Designing an antibody Fv against a diguanylate cyclase

The starting design is an antibody Fv whose heavy-chain loops rest against the helices and neighboring strands of a diguanylate cyclase from Gammaproteobacteria. All structures and binding effects here are computed estimates that experiments would have to confirm.

Target sequence: MLDIDHFKKINDTYGHLEGDRVLKKLGQLLISQSEKTDLVSRFVGEEFLIFRPNTNRDDMLLFCKKLHVLMADIVIGTISLKGSIGVSFFSERMTFDDVFTQADSALYNAKELGRNRTEIYSNN

Starting design: VH: EVQLLESGGGLVQPGGSLRLSCAASGFTFSSYRMSWVRQAPGKGLEWVSTIGQSGDKKYDAESVKGRFTISRDNSKNTLYLQMNSLRAEDTAVYYCAKFKAVPISTGVQFILDPWGQGTLVTVSS VL: QSALTQPRSVSGSPGQSVTISCTGTRSNSISNLAVSWYQQHPGKAPKVIIYDDSKRPSGVPDRFSGSKSGNTASLTISGLQAEDEADYYCSAFDDGKFLFGGGTKVTVL

Folding the sequences together gives this model.
């Protein structure tokens, strides 16, 4: 789960056409960094989903770090694009709804902890 | 088992106010987006409002914008709909419904599953 | 004035097939949206029977099928049974909003 930090401010400052251009660029970036078995989706406003079935914890965290670096190359006026990322991993007997919901909760926590970061869902 | 139970419906005069509640159980309420959907007698389904997990993101149908306010209290597992400036056309059964994420070929789709039993709001005259 | 356009009613005899159309409006195109279908029996809450244009949730009989071409989605009920008599609504989700069709009453003769 990825959400663009301060996207409302981008729209308010640079207009909705520039906001739409940013969303397209981010979508293209996520697809370019995806594997054939990945699912990349935009689903609510400035929120994106990446489902990667062929990965492990360490590789996924490296991927998230790479995404933060590559997003900073997307420039809006004088501002580099930033995003918050929430991560959850499938475990036995989890539904898609369960894992999606956990990643969404981790995304909210990333925003609360200062944005421009990755958080992994924790049961504790 | 996931359960949603609406309450607070009744008879109210035009211009009046009413607050609906939806009691949730059998799932982690604070983790899910929720919607209100209404159905006028003998008519079809009409989406009313959507609220995000924390309550920060809200979406309203144009027909109710400025008059209805969706809210939630995650500590009580309860969804609310405050209805103000009620009109005759607001007469309907009001359902609360839980978002469910399903994987699709192009990404993720949200569907509403399950729905509550509904509560009737009648705006007289 | 529903967000999506459906016929008011269709009918068929047991064992026959019926098809319900769902067409986007000028304001609410479904060409690029995943369409779902809800079944509502009288006095009951709706339940989802199709998502992603054509996929069935677990427990939904395979006599229910869906398709979409352009701005029009279709629900087909083959091998029509008495319990299929209900109202059927097409729906799509777009950026926090649910679009619904006006509903179609299926009558089993």
């Amino acid at each position: 789960m990825l959400d663009i930090d301060h996207f409302k401010k981008i729209n308010d400052t640079y207009g909705h056409l520039e906001g739409d251009r940013v969303l397209k660029k981010l979508g293209q970036l996520l697809i370019s960094q995806s594997e054939k078995t990945d699912l990349v989706s935009r689903f609510v406003g400035e929120e994106f989903l990446i489902f990667r079935p062929n990965t492990n914890r360490d590789d996924m965290l490296l991927f998230c770090k790479k995404l933060h670096v590559l997003m900073a190359d997307i420039v809006i006026g004088t501002i580099s694009l930033k995003g918050s990322i929430g991560v959850s991993f499938f475990s036995e007997r989890m539904t898609f709804d369960d894992v999606f919901t956990q990643a969404d909760s981790a995304l909210y926590n990333a925003k609360e902890l200062g944005r421009n970061r990755t958080e992994i869902y924790s049961n504790n | 088992e996931v359960q949603l139970l609406e309450s607070g419906g009744g008879l109210v005069q035009p211009g009046g106010s009413l607050r609906l509640s939806c009691a949730a159980s059998g799932f982690t309420f604070s983790s899910y987006r929720m919607s209100w959907v209404r159905q006028a007698p003998g008519k079809g389904l009409e989406w009313v409002s959507t609220i995000g997990q924390s309550g920060d993101k809200k979406y309203d149908a144009e027909s109710v914008k400025g008059r209805f306010t969706i809210s939630r209290d995650n500590s009580k597992n309860t969804l609310y709909l405050q209805m103000n400036s009620l009109r005759a056309e607001d007469t309907a059964v009001y359902y609360c419904a839980k978002f469910k994420a399903v994987p699709i070929s192009t990404g993720v789709q949200f569907i509403l599953d399950p729905w509550g039993q509904g509560t009737l709001v009648t705006v007289s005259s | 004035q529903s967000a999506l356009t459906q016929p008011r009613s269709v009918s068929g005899s047991p064992g026959q097939s019926v098809t319900i159309s769902c067409t986007g409006t000028r304001s609410n195109s479904i060409s690029n949206l995943a369409v779902s279908w809800y079944q509502q029996h009288p006095g009951k809450a709706p339940k989802v029977i199709i998502y992603d244009d054509s996929k069935r949730p677990s427990g939904v009989p395979d006599r229910f099928s869906g398709s979409k071409s352009g701005n029009t989605a279709s629900l087909t009920i083959s091998g029509l049974q008495a319990e299929d008599e209900a109202d059927y609504y097409c729906s799509a989700f777009d950026d926090g909003k649910f679009l619904f069709g006006g509903g179609t009453k299926v009558t089993v003769l």

Numbering runs sequentially along each chain, rather than following an antibody scheme. Heavy-chain Ala101, Pro103, Val108 and Phe110, all in CDR-H3, cover a hydrophobic patch formed by target Phe43, Leu49, Phe96 and Phe100. Beside it, heavy-chain Lys98 and Arg33 form salt bridges with target Asp97 and Asp104, respectively. Each candidate is built from and compared with the baseline, the best design so far.

Does heavy-chain Lys57Glu+Phe99Val+Gly107Ala improve or worsen predicted binding? It worsens it. Lys57 sits near target Lys111, so reversing its charge looks helpful, but the candidate has no reliable docked position. Phe99 makes no consistent target contact, and Gly107 grazes target Leu39 and Ser41. Any of these mutations could be responsible.

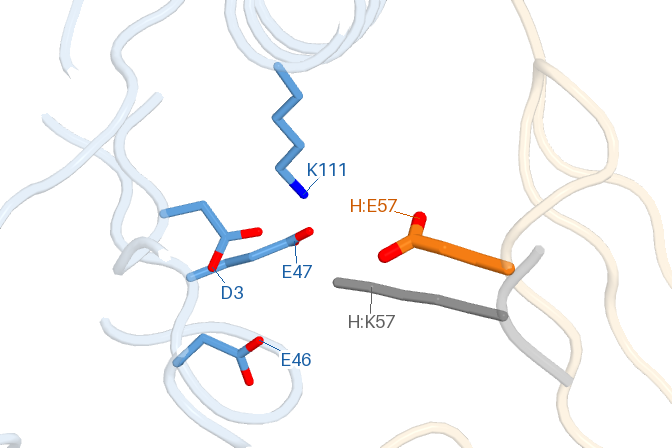
Heavy-chain Lys57Glu is shown with the old side chain in gray, the new one in orange, and target Asp3, Glu46, Glu47 and Lys111 in blue. These views use one predicted model apiece and draw its polar contacts as dashes; only those that persist from model to model count as bonds in the text.

Is the target predicted to be bound less tightly after heavy-chain Tyr32Lys+Ser54Met+Ala101Arg? Yes, less tightly, and how the candidate docks is uncertain. In the baseline, Tyr32 hydrogen-bonds to target Asp97, Ser54 meets target Tyr108, and Ala101 nestles against target Phe100 while its backbone bonds to Asp97. A long, charged arginine may fit poorly in that niche, though it is not tested alone.

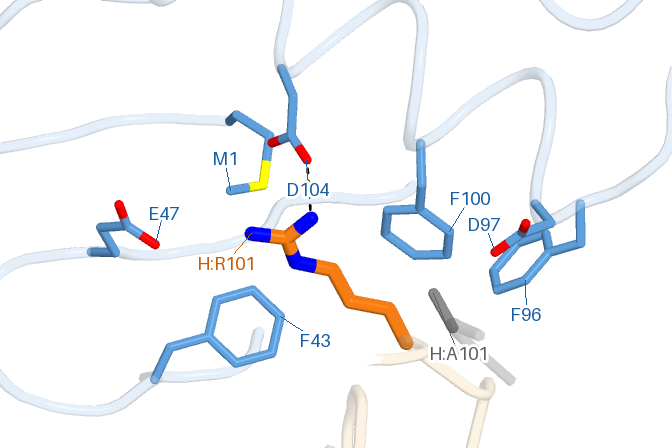
Heavy-chain Ala101Arg is shown with target residues including Phe96, Asp97 and Phe100.

What is the computed binding outcome of heavy-chain Ser31Asn? No meaningful shift. The serine only brushes target Thr101, whereas asparagine rests against it and hydrogen-bonds to target Ser105 and Tyr121. The new bonds may merely replace bonds to water. The starting design remains the baseline.

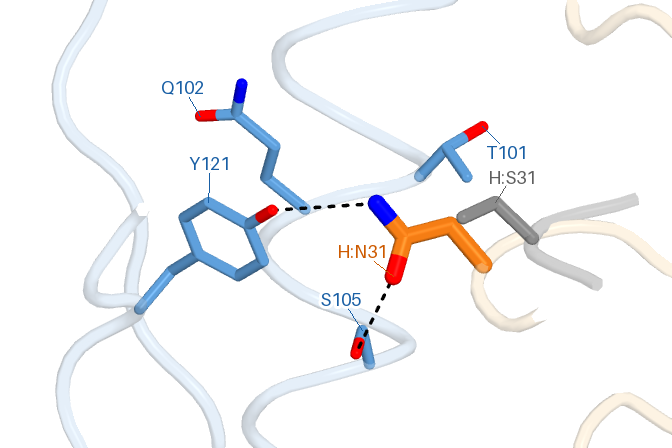
Heavy-chain Ser31Asn is shown with target Thr101, Gln102, Ser105 and Tyr121.

Does heavy-chain Ser31Asn+Tyr32His+Val108Ala weaken the modelled interaction? No, it tightens, and this candidate becomes the baseline. Asn31 hydrogen-bonds to target Ser105. His32 stays against target Thr101 but loses the tyrosine's bond to target Asp97. Ala108 retains target Phe96, while the valine also reached Leu49 and Phe100. Since Ser31Asn alone is neutral, the gain probably involves one or both of the smaller side chains. They may let the loops settle better, but the contacts themselves do not explain it.

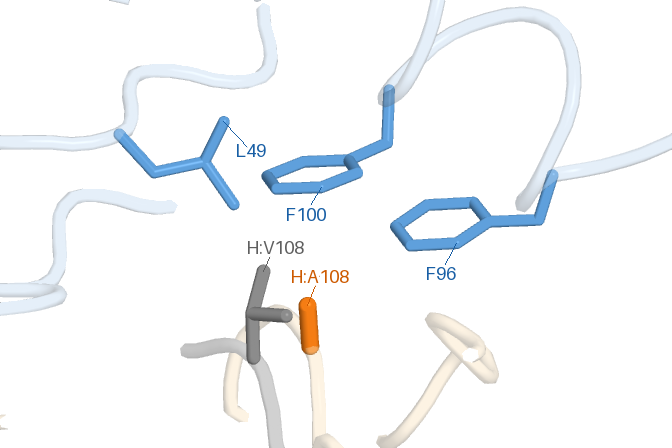
Heavy-chain Val108Ala is shown with target Leu49, Phe96 and Phe100.

Is heavy-chain Val102Ile expected to improve or worsen binding? It worsens it. Both side chains only skim target Phe96, so the extra carbon adds no useful packing. Heavy-chain Gln53 even gains a hydrogen bond to the backbone of target Asp104, leaving the loss unexplained by the contacts.

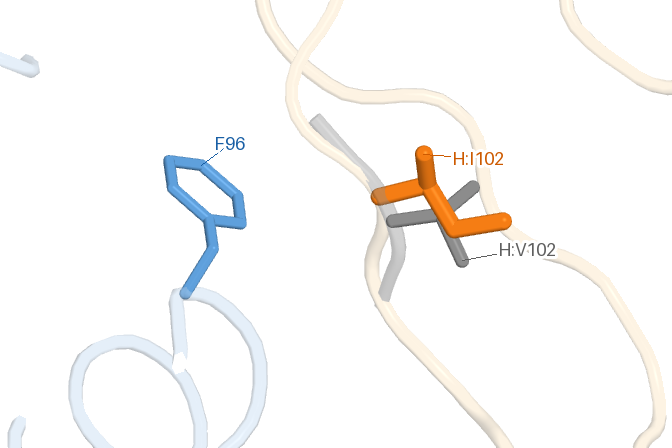
Heavy-chain Val102Ile is shown beside target Phe96.

Will the target be held less tightly in the model after heavy-chain Ser105Arg+Gly107Asp? Yes, much less tightly, with no dependable binding geometry. Both original residues lie lightly against target Leu39, and Gly107 also borders target Phe96. Charges may be poorly accommodated beside these hydrophobic groups, or the loop may need glycine's flexibility.

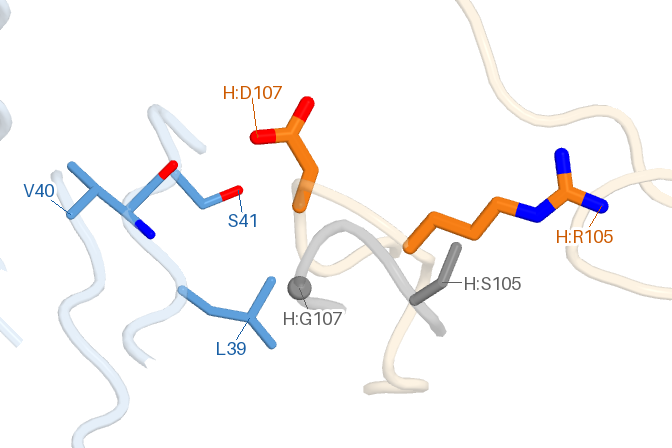
Heavy-chain Ser105Arg+Gly107Asp is shown with target Leu39, Val40 and Ser41.

What does heavy-chain Phe110Pro do to predicted binding? Nothing appreciable, so the baseline stays. The phenylalanine lies against target Phe43 and Phe100, and proline keeps only Phe43. This suggests that an aromatic ring is dispensable here when a nonpolar replacement preserves some contact.

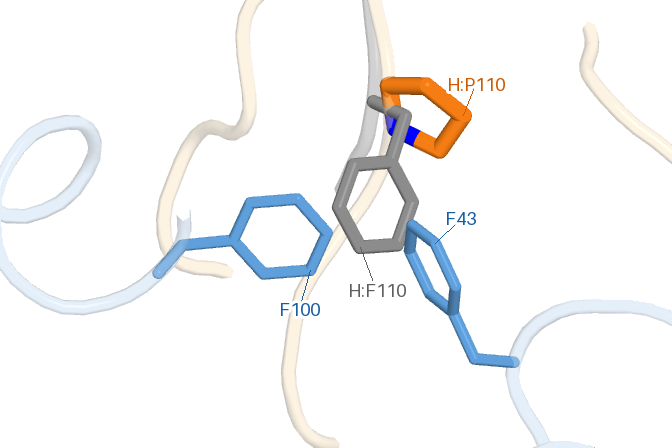
Heavy-chain Phe110Pro is shown with target Phe43 and Phe100.

Is the interaction predicted to weaken with heavy-chain Gln53Arg+Pro103Lys+Thr106Asp? No, it is essentially unaffected. Arg53 keeps the glutamine's contacts with target Asp104 and Tyr108, adding a salt bridge to Asp104 and a hydrogen bond to its backbone. Lys103 meets target Phe96 as the proline did. Residue 106 goes from grazing target Ser41 to bonding with it through the backbone, and heavy-chain Ser54 gains a hydrogen bond to Tyr108. The cost of stripping water from new charges may cancel these gains, and the mutations are not kept.

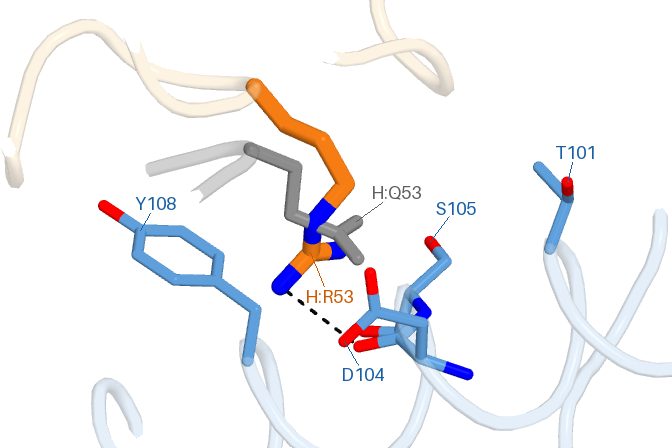
Heavy-chain Gln53Arg is shown with target Thr101, Asp104, Ser105 and Tyr108.

Does computed binding get better or worse with heavy-chain Arg33Ile+Gly107Tyr? Far worse, and the candidate cannot be placed reliably on the target. In the baseline, Arg33 leans on target Phe43 and forms salt bridges with target Glu47 and Asp104, which isoleucine cannot reproduce. Tyrosine also puts a large ring where glycine skirts target Leu39 and Phe96. Either change could account for the loss.

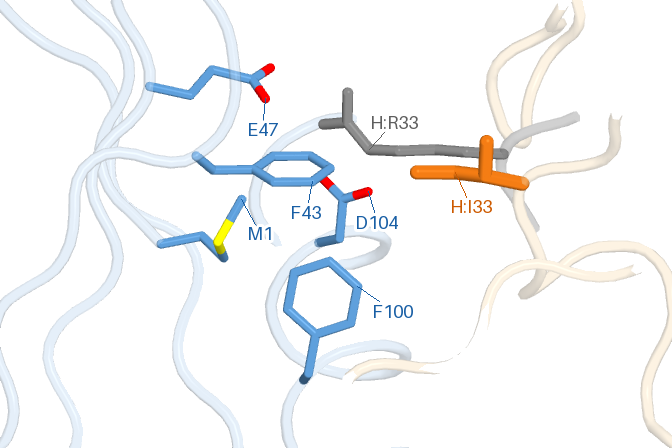
Heavy-chain Arg33Ile is shown with target residues including Phe43, Glu47 and Asp104.

Should we expect looser binding after heavy-chain Asn31Leu+Val102Lys together with light-chain Asp95Gly? No, it is predicted to be about equally tight, and the baseline is unchanged. Leu31 gives up the hydrogen bond to target Ser105, and Gly95 loses the aspartate's bond to the backbone of target Gly45. Lys102, like valine, hardly reaches target Phe96. These polar bonds seem to contribute little, unless the mutations offset each other.

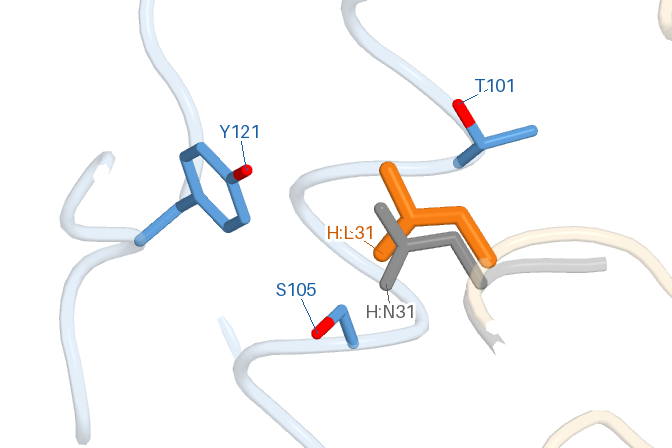
Heavy-chain Asn31Leu is shown with target Thr101, Ser105 and Tyr121.

What is the predicted binding outcome of heavy-chain Ser54Asp+Phe110Asp? A large reduction, with no trustworthy docking arrangement. Ser54 normally contacts target Tyr108, and Phe110 covers target Phe43 and Phe100. Since proline is tolerated at 110, burying a carboxylate against those rings is a likelier problem than losing phenylalanine itself. Asp54 may also contribute.

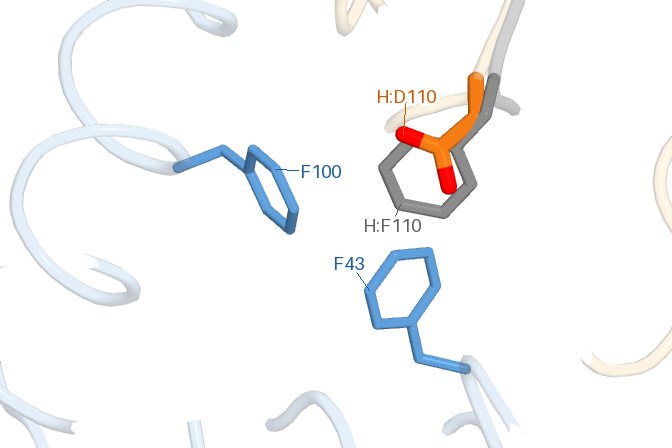
Heavy-chain Phe110Asp is shown with target Phe43 and Phe100, with the candidate laid onto the baseline's pose.

Does heavy-chain Lys98His+Ser105Met together with light-chain Gly96Glu weaken the computed interaction? Yes, it weakens it. His98 loses the lysine's salt bridge to target Asp97, while Met105 gets no more from target Leu39 than serine did. Glu96 replaces a glycine bordering target Val44 and brings negative charge close to target Glu47. Elsewhere, heavy-chain Lys57 loses a salt bridge to target Asp3, and heavy-chain Asp56 approaches target Glu112. Together, these changes suggest a poorer charge match.

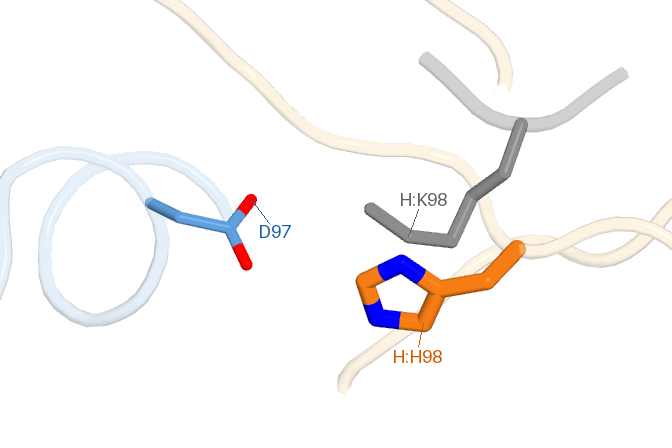
Heavy-chain Lys98His is shown beside target Asp97.

Does heavy-chain Gly55Glu improve or worsen modelled binding? It improves it and joins the baseline. Neither glycine nor glutamate makes lasting contact with the target, so the contacts offer no explanation. An indirect effect on the shape of CDR-H2 is possible.

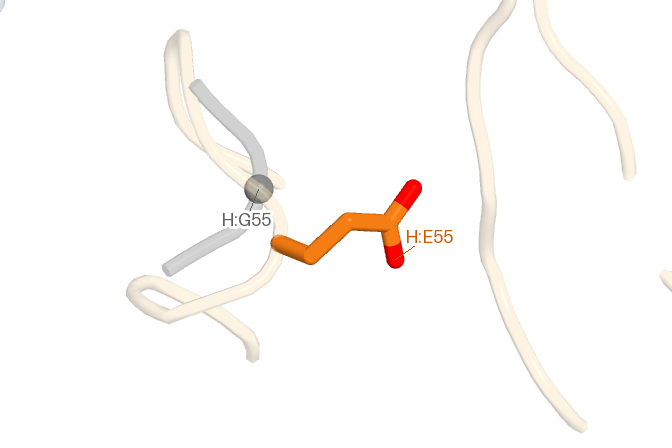
Heavy-chain Gly55Glu is shown with no target residue close enough to draw.

Is binding predicted to be less tight after heavy-chain Phe99Asn+Phe110Leu? No, it is much tighter, and both mutations are kept. Residue 99 remains on the fringe of target Asp97, and Leu110 preserves the contacts with target Phe43 and Phe100. Light-chain Phe93 now also meets Phe43, while heavy-chain Gln53 loses a hydrogen bond to target Asp104. Leucine may fit the patch better and make room for the light chain, but Asn99 could instead be reshaping the loop.

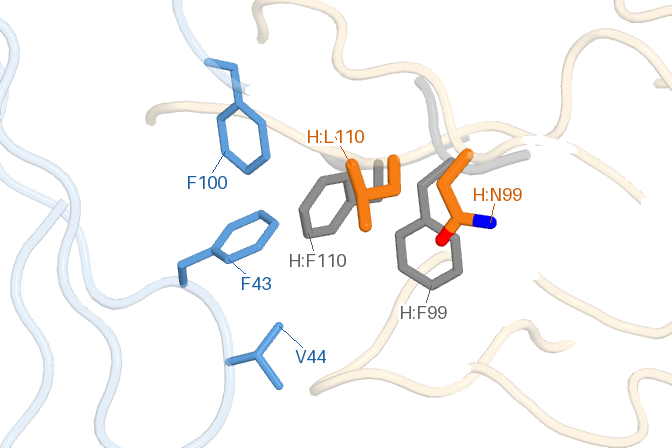
Heavy-chain Phe99Asn+Phe110Leu is shown with target Phe43, Val44 and Phe100.

That candidate is the best overall. It carries heavy-chain Ser31Asn+Tyr32His+Gly55Glu+Phe99Asn+Val108Ala+Phe110Leu, has a confidently modelled interface, and is predicted to bind far better than the starting design.

Final design: VH: EVQLLESGGGLVQPGGSLRLSCAASGFTFSNHRMSWVRQAPGKGLEWVSTIGQSEDKKYDAESVKGRFTISRDNSKNTLYLQMNSLRAEDTAVYYCAKNKAVPISTGAQLILDPWGQGTLVTVSS VL: QSALTQPRSVSGSPGQSVTISCTGTRSNSISNLAVSWYQQHPGKAPKVIIYDDSKRPSGVPDRFSGSKSGNTASLTISGLQAEDEADYYCSAFDDGKFLFGGGTKVTVL

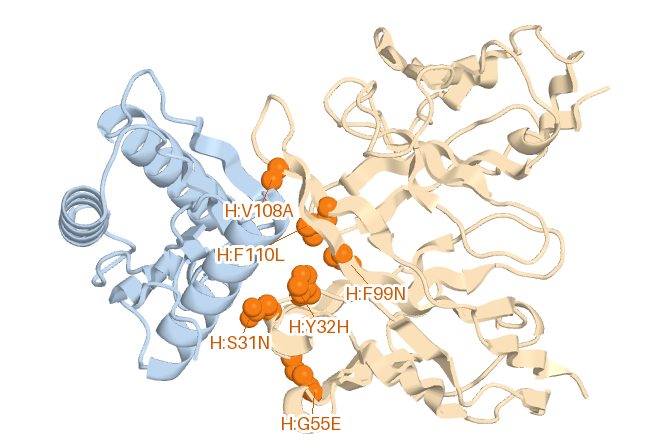
The final complex is shown with the target in pale blue, the binder in pale orange, and side chains that differ from the start as orange spheres.

For this target, the predictions favor modestly sized nonpolar side chains over target Phe43, Phe96 and Phe100, supplied by heavy-chain Ala101, Pro103, Ala108 and Leu110, with light-chain Phe93 alongside. They also favor positive charges facing the surrounding acids: heavy-chain Arg33 for target Glu47 and Asp104, Lys98 for target Asp97, and Lys57 for target Asp3 and Glu46. Heavy-chain His32, Glu55 and Asn99 are worth retaining, although their roles are unclear, whereas extra polar bonds from heavy-chain positions 31 and 53 bring no evident gain.

The predictions argue against isoleucine at heavy-chain 102. More tentatively, because these mutations come in combinations, they favor keeping heavy-chain Ser54 and Gly107 and avoiding arginine at heavy-chain 101, aspartate at heavy-chain 110, and added negative charge near target Glu47.